Researcher: The target is a DUF4406 domain-containing protein from Pyramidobacter, possibly just one domain of it.

Target sequence: MKIVYIAHPFHGTCGRYSLKDNFDDVKLICCKIIKNKPEVLPLSPVHLFSFLDARDEKENEKALDLCERLIPLCDEVWFFDSSPWVRGGVTWMESRGCIKEHRTALSRGVQVCNGREMLAHE

Starting minibinder: SPASRRAVFRRKIERIFRALFLDDDDDDGDGDAADERIRLRRDVFLQQVIAFLRAQGDDTAEFRALFQ

Computed backbone of the complex, before any changes:
Amino acid sequence: MKIVYIAHPFHGTCGRYSLKDNFDDVKLICCKIIKNKPEVLPLSPVHLFSFLDARDEKENEKALDLCERLIPLCDEVWFFDSSPWVRGGVTWMESRGCIKEHRTALSRGVQVCNGREMLAHE
Amino acid sequence: SPASRRAVFRRKIERIFRALFLDDDDDDGDGDAADERIRLRRDVFLQQVIAFLRAQGDDTAEFRALFQ
Repeated sequence: MKIVYIAHPFHGTCGRYSLKDNFDDVKLICCKIIKNKPEVLPLSPVHLFSFLDARDEKENEKALDLCERLIPLCDEVWFFDSSPWVRGGVTWMESRGCIKEHRTALSRGVQVCNGREMLAHE
Repeated sequence: SPASRRAVFRRKIERIFRALFLDDDDDDGDGDAADERIRLRRDVFLQQVIAFLRAQGDDTAEFRALFQ
């Protein structure tokens, strides 16, 4: 059994439309993981911290702090770009949040994986 | 062993639970609305854990107790 942190862009470039579509994209990704990778428990910070307003600076900072605490507790971090259907979707390398998560994972010695590649392998 | 694997997994979940829901003490003045939102966040997390354990064929009773 493996606990995997799902690093995925959230804000995007189209305001609340990007937020909604990225939220839904992560849900679909997690559903695929549960269905196709039964040994993996995916943890999505996008869903776990949805009670915080990502557009409020203080609340977003709190969410980022919780993510920083969560990452070293996971076995792996899987990085995803927004799916092509996401309005204002971005690659994880274009997302400041994902870049911070990537830095945290590397500094804490947590294995970093390409999420689409992990889903493609059985 | 299934019991050993479950014990390791339980400890990981407990550490995550503590880090996310119990050690959040920097918001001294906004407990009312934040408490309800924290409770909802907690419920989503534990629903995911319970669903995962059911898919593994494991007993979910001890993880349900973490909320009580």

What is the site like?

Modeller: It spans strands, helices and loops, with a largely hydrophobic surface and some charged residues. All structures and outcomes here are computed, so experiments could show something different. Each variant is compared with the parent, the best design so far.

Researcher: Would the binder edits Asp24→Ser, Phe45→Val and Val49→Met hurt its grip?

Modeller: Yes, predicted binding is far weaker, with no reliable pose. In the parent, Asp24 pairs with target Lys62, Phe45 rests on target Leu43 and Leu48, and Val49 grazes target Leu41. Serine lacks the charge and valine the reach, but no single edit can be blamed.

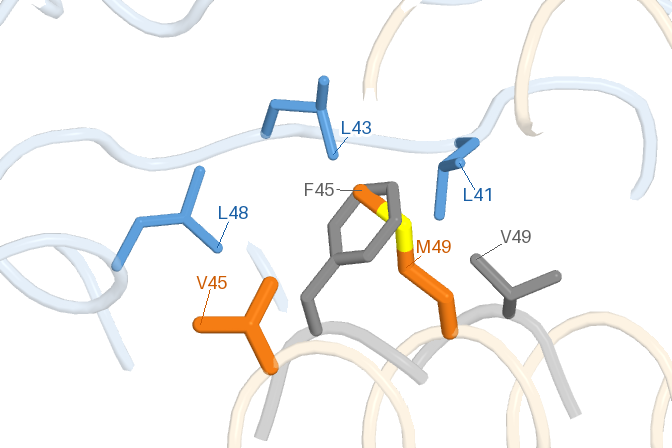
Phe45→Val and Val49→Met near target Leu41, Leu43 and Leu48, with old side chains gray, new ones orange and target residues blue. Only one of the repeated predictions is pictured each time, with dashes for its possible hydrogen bonds; some don't hold up in repeat predictions, and the text doesn't count them.

Researcher: Is Phe9→Tyr better, worse or the same?

Modeller: Worse in the prediction, and its placement is uncertain. Phe9, in the binder's first helix, lies against target Met1, Ile3 and Leu41. Tyrosine adds only a hydroxyl, which may be hard to accommodate among those nonpolar side chains.

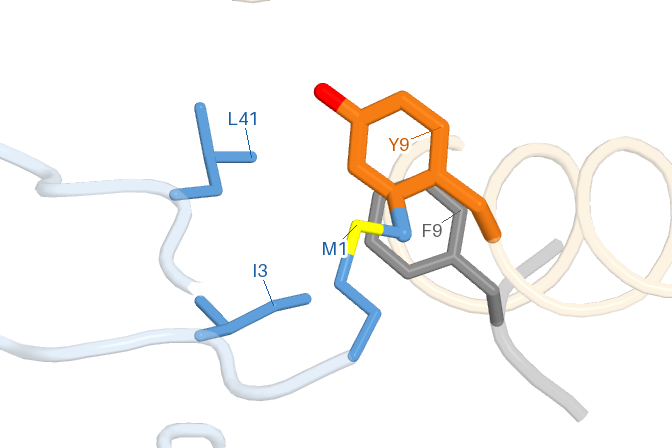
Phe9→Tyr beside target Met1, Ile3 and Leu41.

Researcher: After Arg6→Ile, Arg15→Glu and Phe52→His, does the binder attach better?

Modeller: No, it is predicted to attach far less well, without a dependable pose. The arginines only brush target Met1 and Leu73, whereas Phe52, in the second helix, covers target Met1, Glu39, Val40 and Leu41. A smaller, polar ring there is a plausible cause, though not isolated.

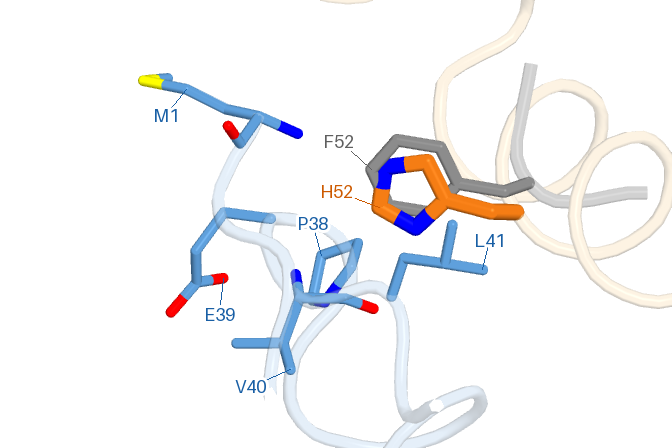
Phe52→His with target Met1 and Pro38 through Leu41.

Researcher: Do Arg15→Asn, Ala19→Ile and Phe45→Gln make a weaker binder?

Modeller: Yes, far weaker as modelled, with no clear docking. Glutamine puts a polar amide where Phe45 meets the target's leucines. Isoleucine adds bulk where Ala19's backbone hydrogen-bonds to target Arg69. Either might matter more than Arg15's faint contact.

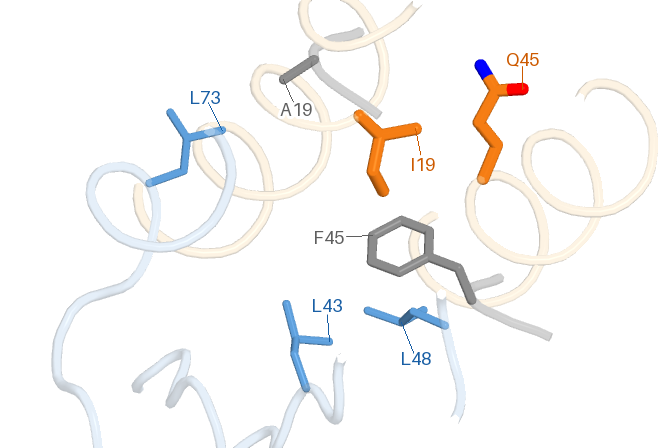
Phe45→Gln and Ala19→Ile, laid onto the parent's pose, with target Leu43, Leu48 and Leu73.

Researcher: Would Lys12→Leu with Leu20→Val hurt binding?

Modeller: Yes, the expected loss is large, and the pose is unresolved. Lys12 lies on target Ile3 and forms a salt bridge with target Asp75, which leucine cannot do. Leu20 reaches target Phe49, Leu66 and Leu70, where valine may fall short.

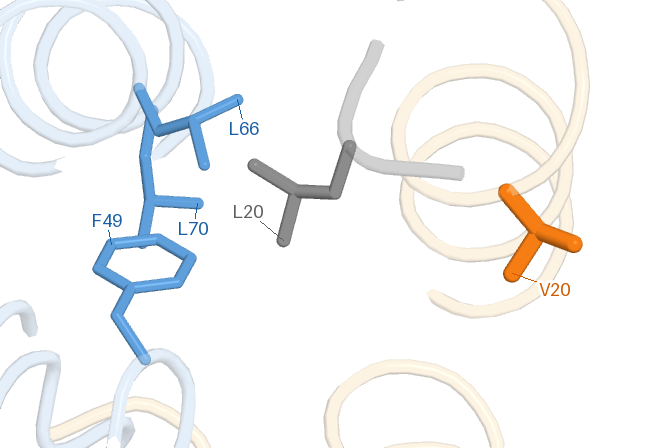
Leu20→Val, laid onto the parent's pose, with target Phe49, Leu66 and Leu70.

Researcher: How does Phe45→Leu with Phe52→Ile compare with the parent?

Modeller: Far worse by prediction, with no trustworthy pose. Both positions stay hydrophobic but lose their rings. That suggests size or shape matters against target Leu43 and Leu48, the patch around target Val40, or both.

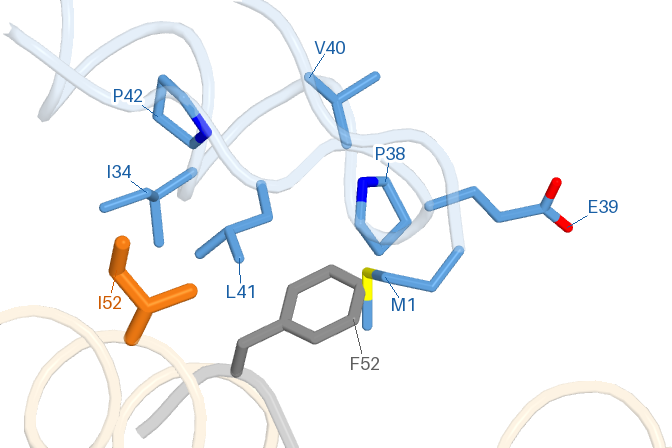
Phe52→Ile amid target Met1, Ile34 and Pro38 through Pro42.

Researcher: Does the binder attach better with Phe9→Thr and Asp24→Gln?

Modeller: No, the model has it attaching less well and cannot place it reliably. Threonine is small and polar for Phe9's hydrophobic patch, and glutamine removes the loop charge that pairs with target Lys62. Either could contribute.

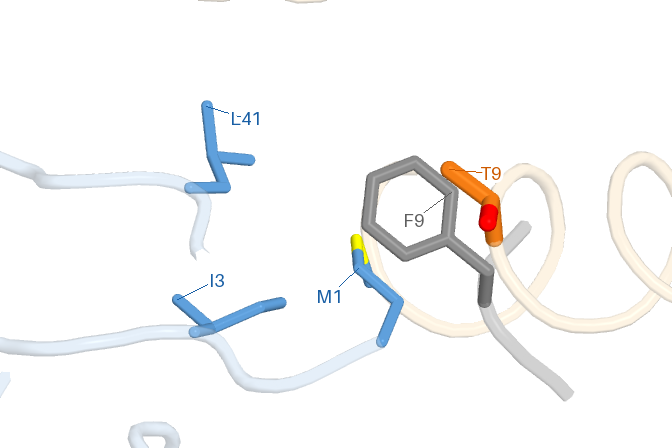
Phe9→Thr beside target Met1, Ile3 and Leu41.

Researcher: Does Pro2→Arg weaken binding?

Modeller: No, predicted binding is about equivalent. Neither residue makes lasting contact with the target from the start of the first helix. The edit is not kept.

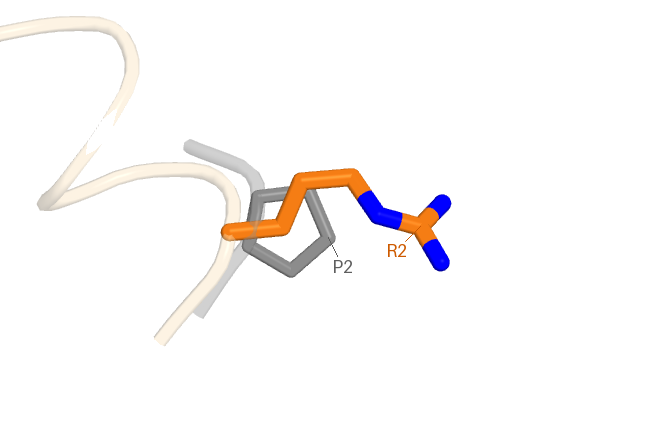
Pro2→Arg, with no target residue close enough to draw.

Researcher: Would Ala33→Glu hurt the grip?

Modeller: No, it is expected to hold steady. Neither side chain engages the target consistently. Other contacts shuffle, with binder Arg41 replacing Leu20 against target Leu66, for example, but bring no net gain. The starting design remains the parent.

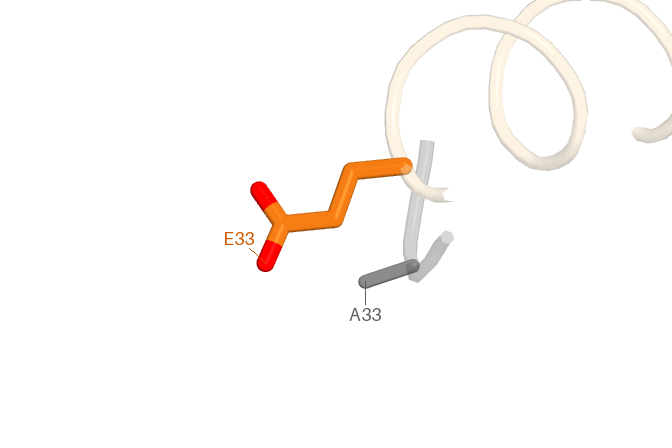
Ala33→Glu, with no target residue near enough to show.

Researcher: Is the variant with Arg6→Lys, Leu20→Tyr and Asp58→Gly better, worse or the same?

Modeller: Far worse as computed, and no pose is convincing. Arg6 and Asp58 only skim target Met1. Tyrosine may be too bulky or polar for Leu20's place among target Phe49, Leu66 and Leu70, although the other edits could contribute.

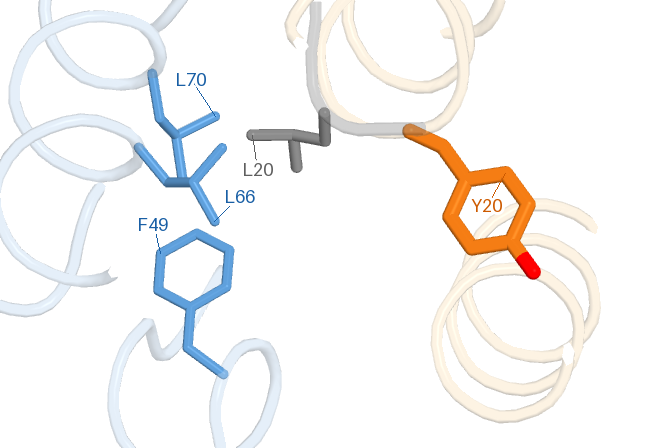
Leu20→Tyr, laid onto the parent's pose, with target Phe49, Leu66 and Leu70.

Researcher: After Arg41→Met, does the binder attach better?

Modeller: Yes, it is predicted to attach better. Arg41, in the second helix, lies against target Leu48, Phe49 and Phe51. Methionine gives up Leu48, keeps the phenylalanines and adds target Leu52 and Leu66. A flexible, uncharged chain probably suits this oily surface better. Binder Val44 also gains target Phe51, while binder Arg37 loses its hydrogen bond to that residue's backbone. This variant becomes the parent.

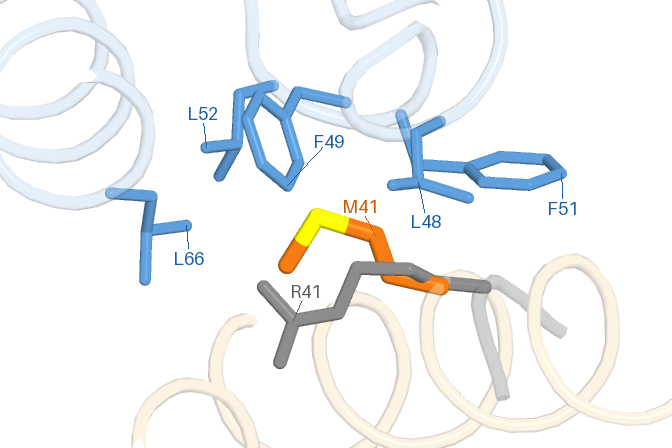
Arg41→Met among target Leu48, Phe49, Phe51, Leu52 and Leu66.

Researcher: Do Ile13→Met and Phe52→Met make a weaker binder?

Modeller: Yes, far weaker in the model, with no settled pose. Ile13 sits on target Ile3, and Phe52 spreads across the patch around target Val40. Flexible methionines may fit less snugly than the branched chain and flat ring they replace.

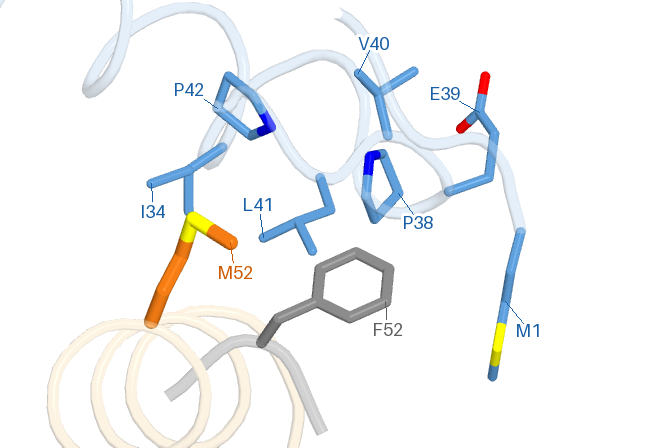
Phe52→Met, laid onto the parent's pose, with target Met1, Ile34 and Pro38 through Pro42.

Researcher: Would Arg6→Leu, Leu40→Phe and Gln56→Ile hurt binding?

Modeller: Yes, the predicted drop is large, and the docking is unreliable. In this parent, Arg6 and Gln56 touch target Met1, and Leu40 touches target Phe51. Gln56 also hydrogen-bonds to the backbone of target Pro38, which isoleucine's side chain cannot do. That is one possible cause.

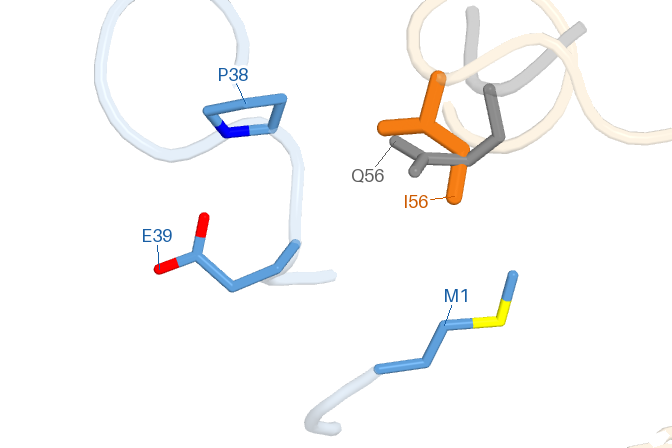
Gln56→Ile, laid onto the parent's pose, with target Met1, Pro38 and Glu39.

Researcher: How does Arg37→Gln with Gln56→Arg compare?

Modeller: Better, by prediction. Arg37 rests on target Phe51 and forms a salt bridge with target Glu59. Gln37 instead hydrogen-bonds to Glu59 and Phe51's backbone, and touches target Leu52. Arg56 keeps the Met1 contact and Pro38 hydrogen bond, while adding packing on Pro38 and a salt bridge with target Glu39. Binder Asp24 loses its pairing with target Lys62. The new polar contacts plausibly help, though the credit cannot be divided. Both edits enter the parent.

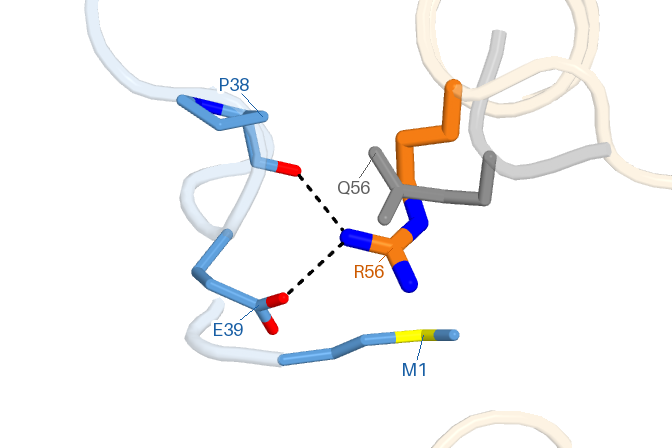
Gln56→Arg beside target Met1, Pro38 and Glu39.

Researcher: Does the binder attach better after Phe9→Val, Asp24→Glu and Phe52→Leu?

Modeller: No, far less well as modelled, and its position is uncertain. Asp24 has no lasting contact in this parent, so suspicion falls on shrinking the two rings that sit against target Met1 and Leu41.

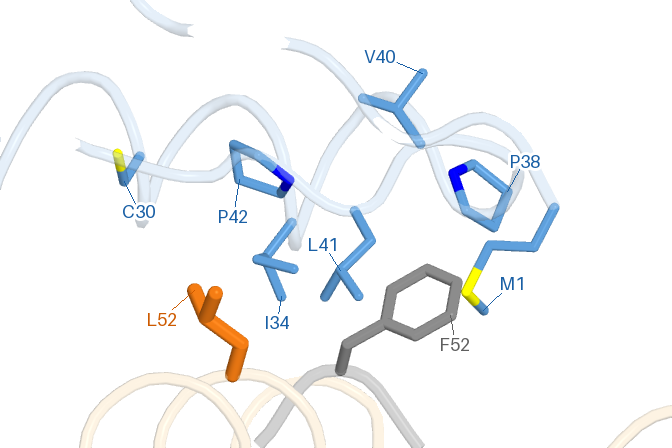
Phe52→Leu near target Met1, Ile34, Val40 and Leu41.

Researcher: Do Val44→Ser and Val49→Ile weaken binding?

Modeller: No, expected binding is about equivalent. Ser44 keeps target Leu48 but trades target Phe51 for a hydrogen bond to the backbone of target His47. Ile49, like valine, only grazes target Leu41. Elsewhere, binder Gln48 gains a hydrogen bond and binder Leu20 loses packing, so gains and losses may cancel. The parent stays.

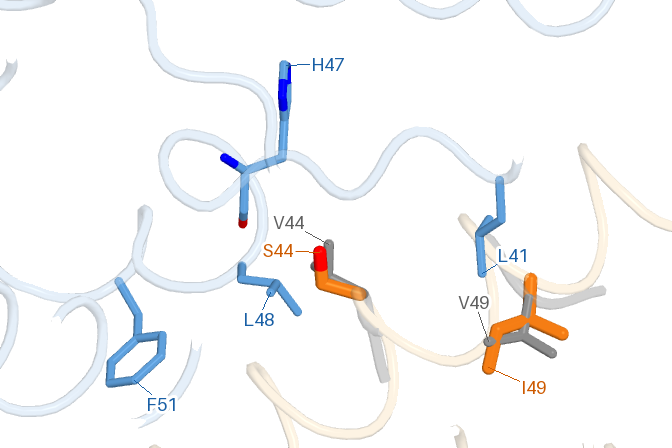
Val44→Ser and Val49→Ile with target Leu41, His47, Leu48 and Phe51.

Researcher: Would Ala55→Ser hurt the grip?

Modeller: No, predicted binding holds steady. Both small side chains just brush target Ile34, so the hydroxyl seems to add little. The edit is not kept.

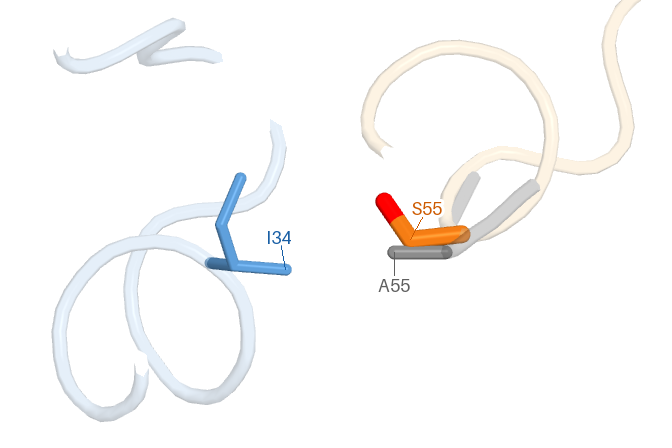
Ala55→Ser beside target Ile34.

Researcher: Is the variant with Arg5→Glu, Phe9→Leu and Val49→Ile better, worse or the same?

Modeller: Better in the prediction, and all three edits are kept. Unlike Arg5, Glu5 lightly touches target Met1. Leu9 keeps target Met1 and Ile3 but lets go of target Leu41, which Ile49 still only grazes. Binder Lys12 gains a hydrogen bond to Met1's backbone, and binder Val44 and Gln48 gain target His47 and Leu43, respectively, while some other packing is lost. Leucine may let the helices settle differently, but the contacts do not single out a cause.

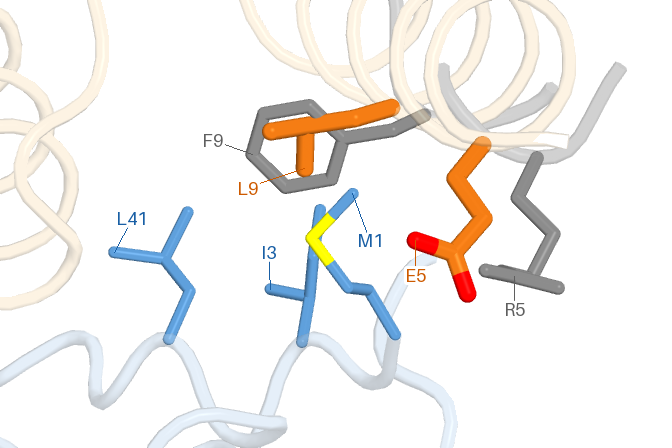
Phe9→Leu and Arg5→Glu with target Met1, Ile3 and Leu41.

Researcher: Which design is best overall?

Modeller: That variant, which carries Arg5→Glu, Phe9→Leu, Arg37→Gln, Arg41→Met, Val49→Ile and Gln56→Arg. Its predicted binding is far better than the starting design's, and its interface is confidently modelled.

Final sequence: SPASERAVLRRKIERIFRALFLDDDDDDGDGDAADEQIRLMRDVFLQQIIAFLRARGDDTAEFRALFQ

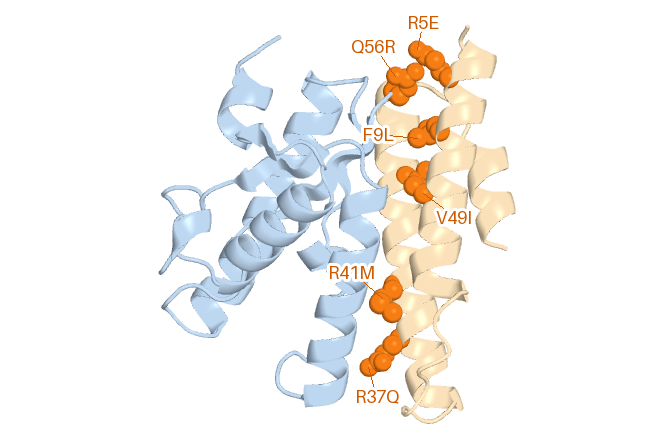
The final complex, with the target pale blue, the binder pale orange and side chains that differ from the start as orange spheres.

Researcher: What does this target want from a binder?

Modeller: The predictions favor hydrophobic side chains of the right shape along both helices. On the binder's first, Leu9 and Ile16 cover target Ile3, and Leu20 meets target Phe49, Leu66 and Leu70. On the second, Met41 reaches target Phe49, Leu52 and Leu66, Phe45 covers target Leu43, and Phe52 covers target Met1, Val40 and Leu41. Uncharged methionine at 41 is the only improvement traced to a single edit.

Around that core, they favor polar partners: binder Lys12 for target Asp75, Gln37 for target Glu59 and the Phe51 backbone, and Arg56 for the target's Pro38 backbone.

They disfavor tyrosine or threonine at binder position 9 and replacing Leu20, Phe45 or Phe52, though apart from tyrosine at 9, that evidence comes from combined edits. The edits at binder positions 2, 33 and 55, which make little or no contact, leave predicted binding about the same.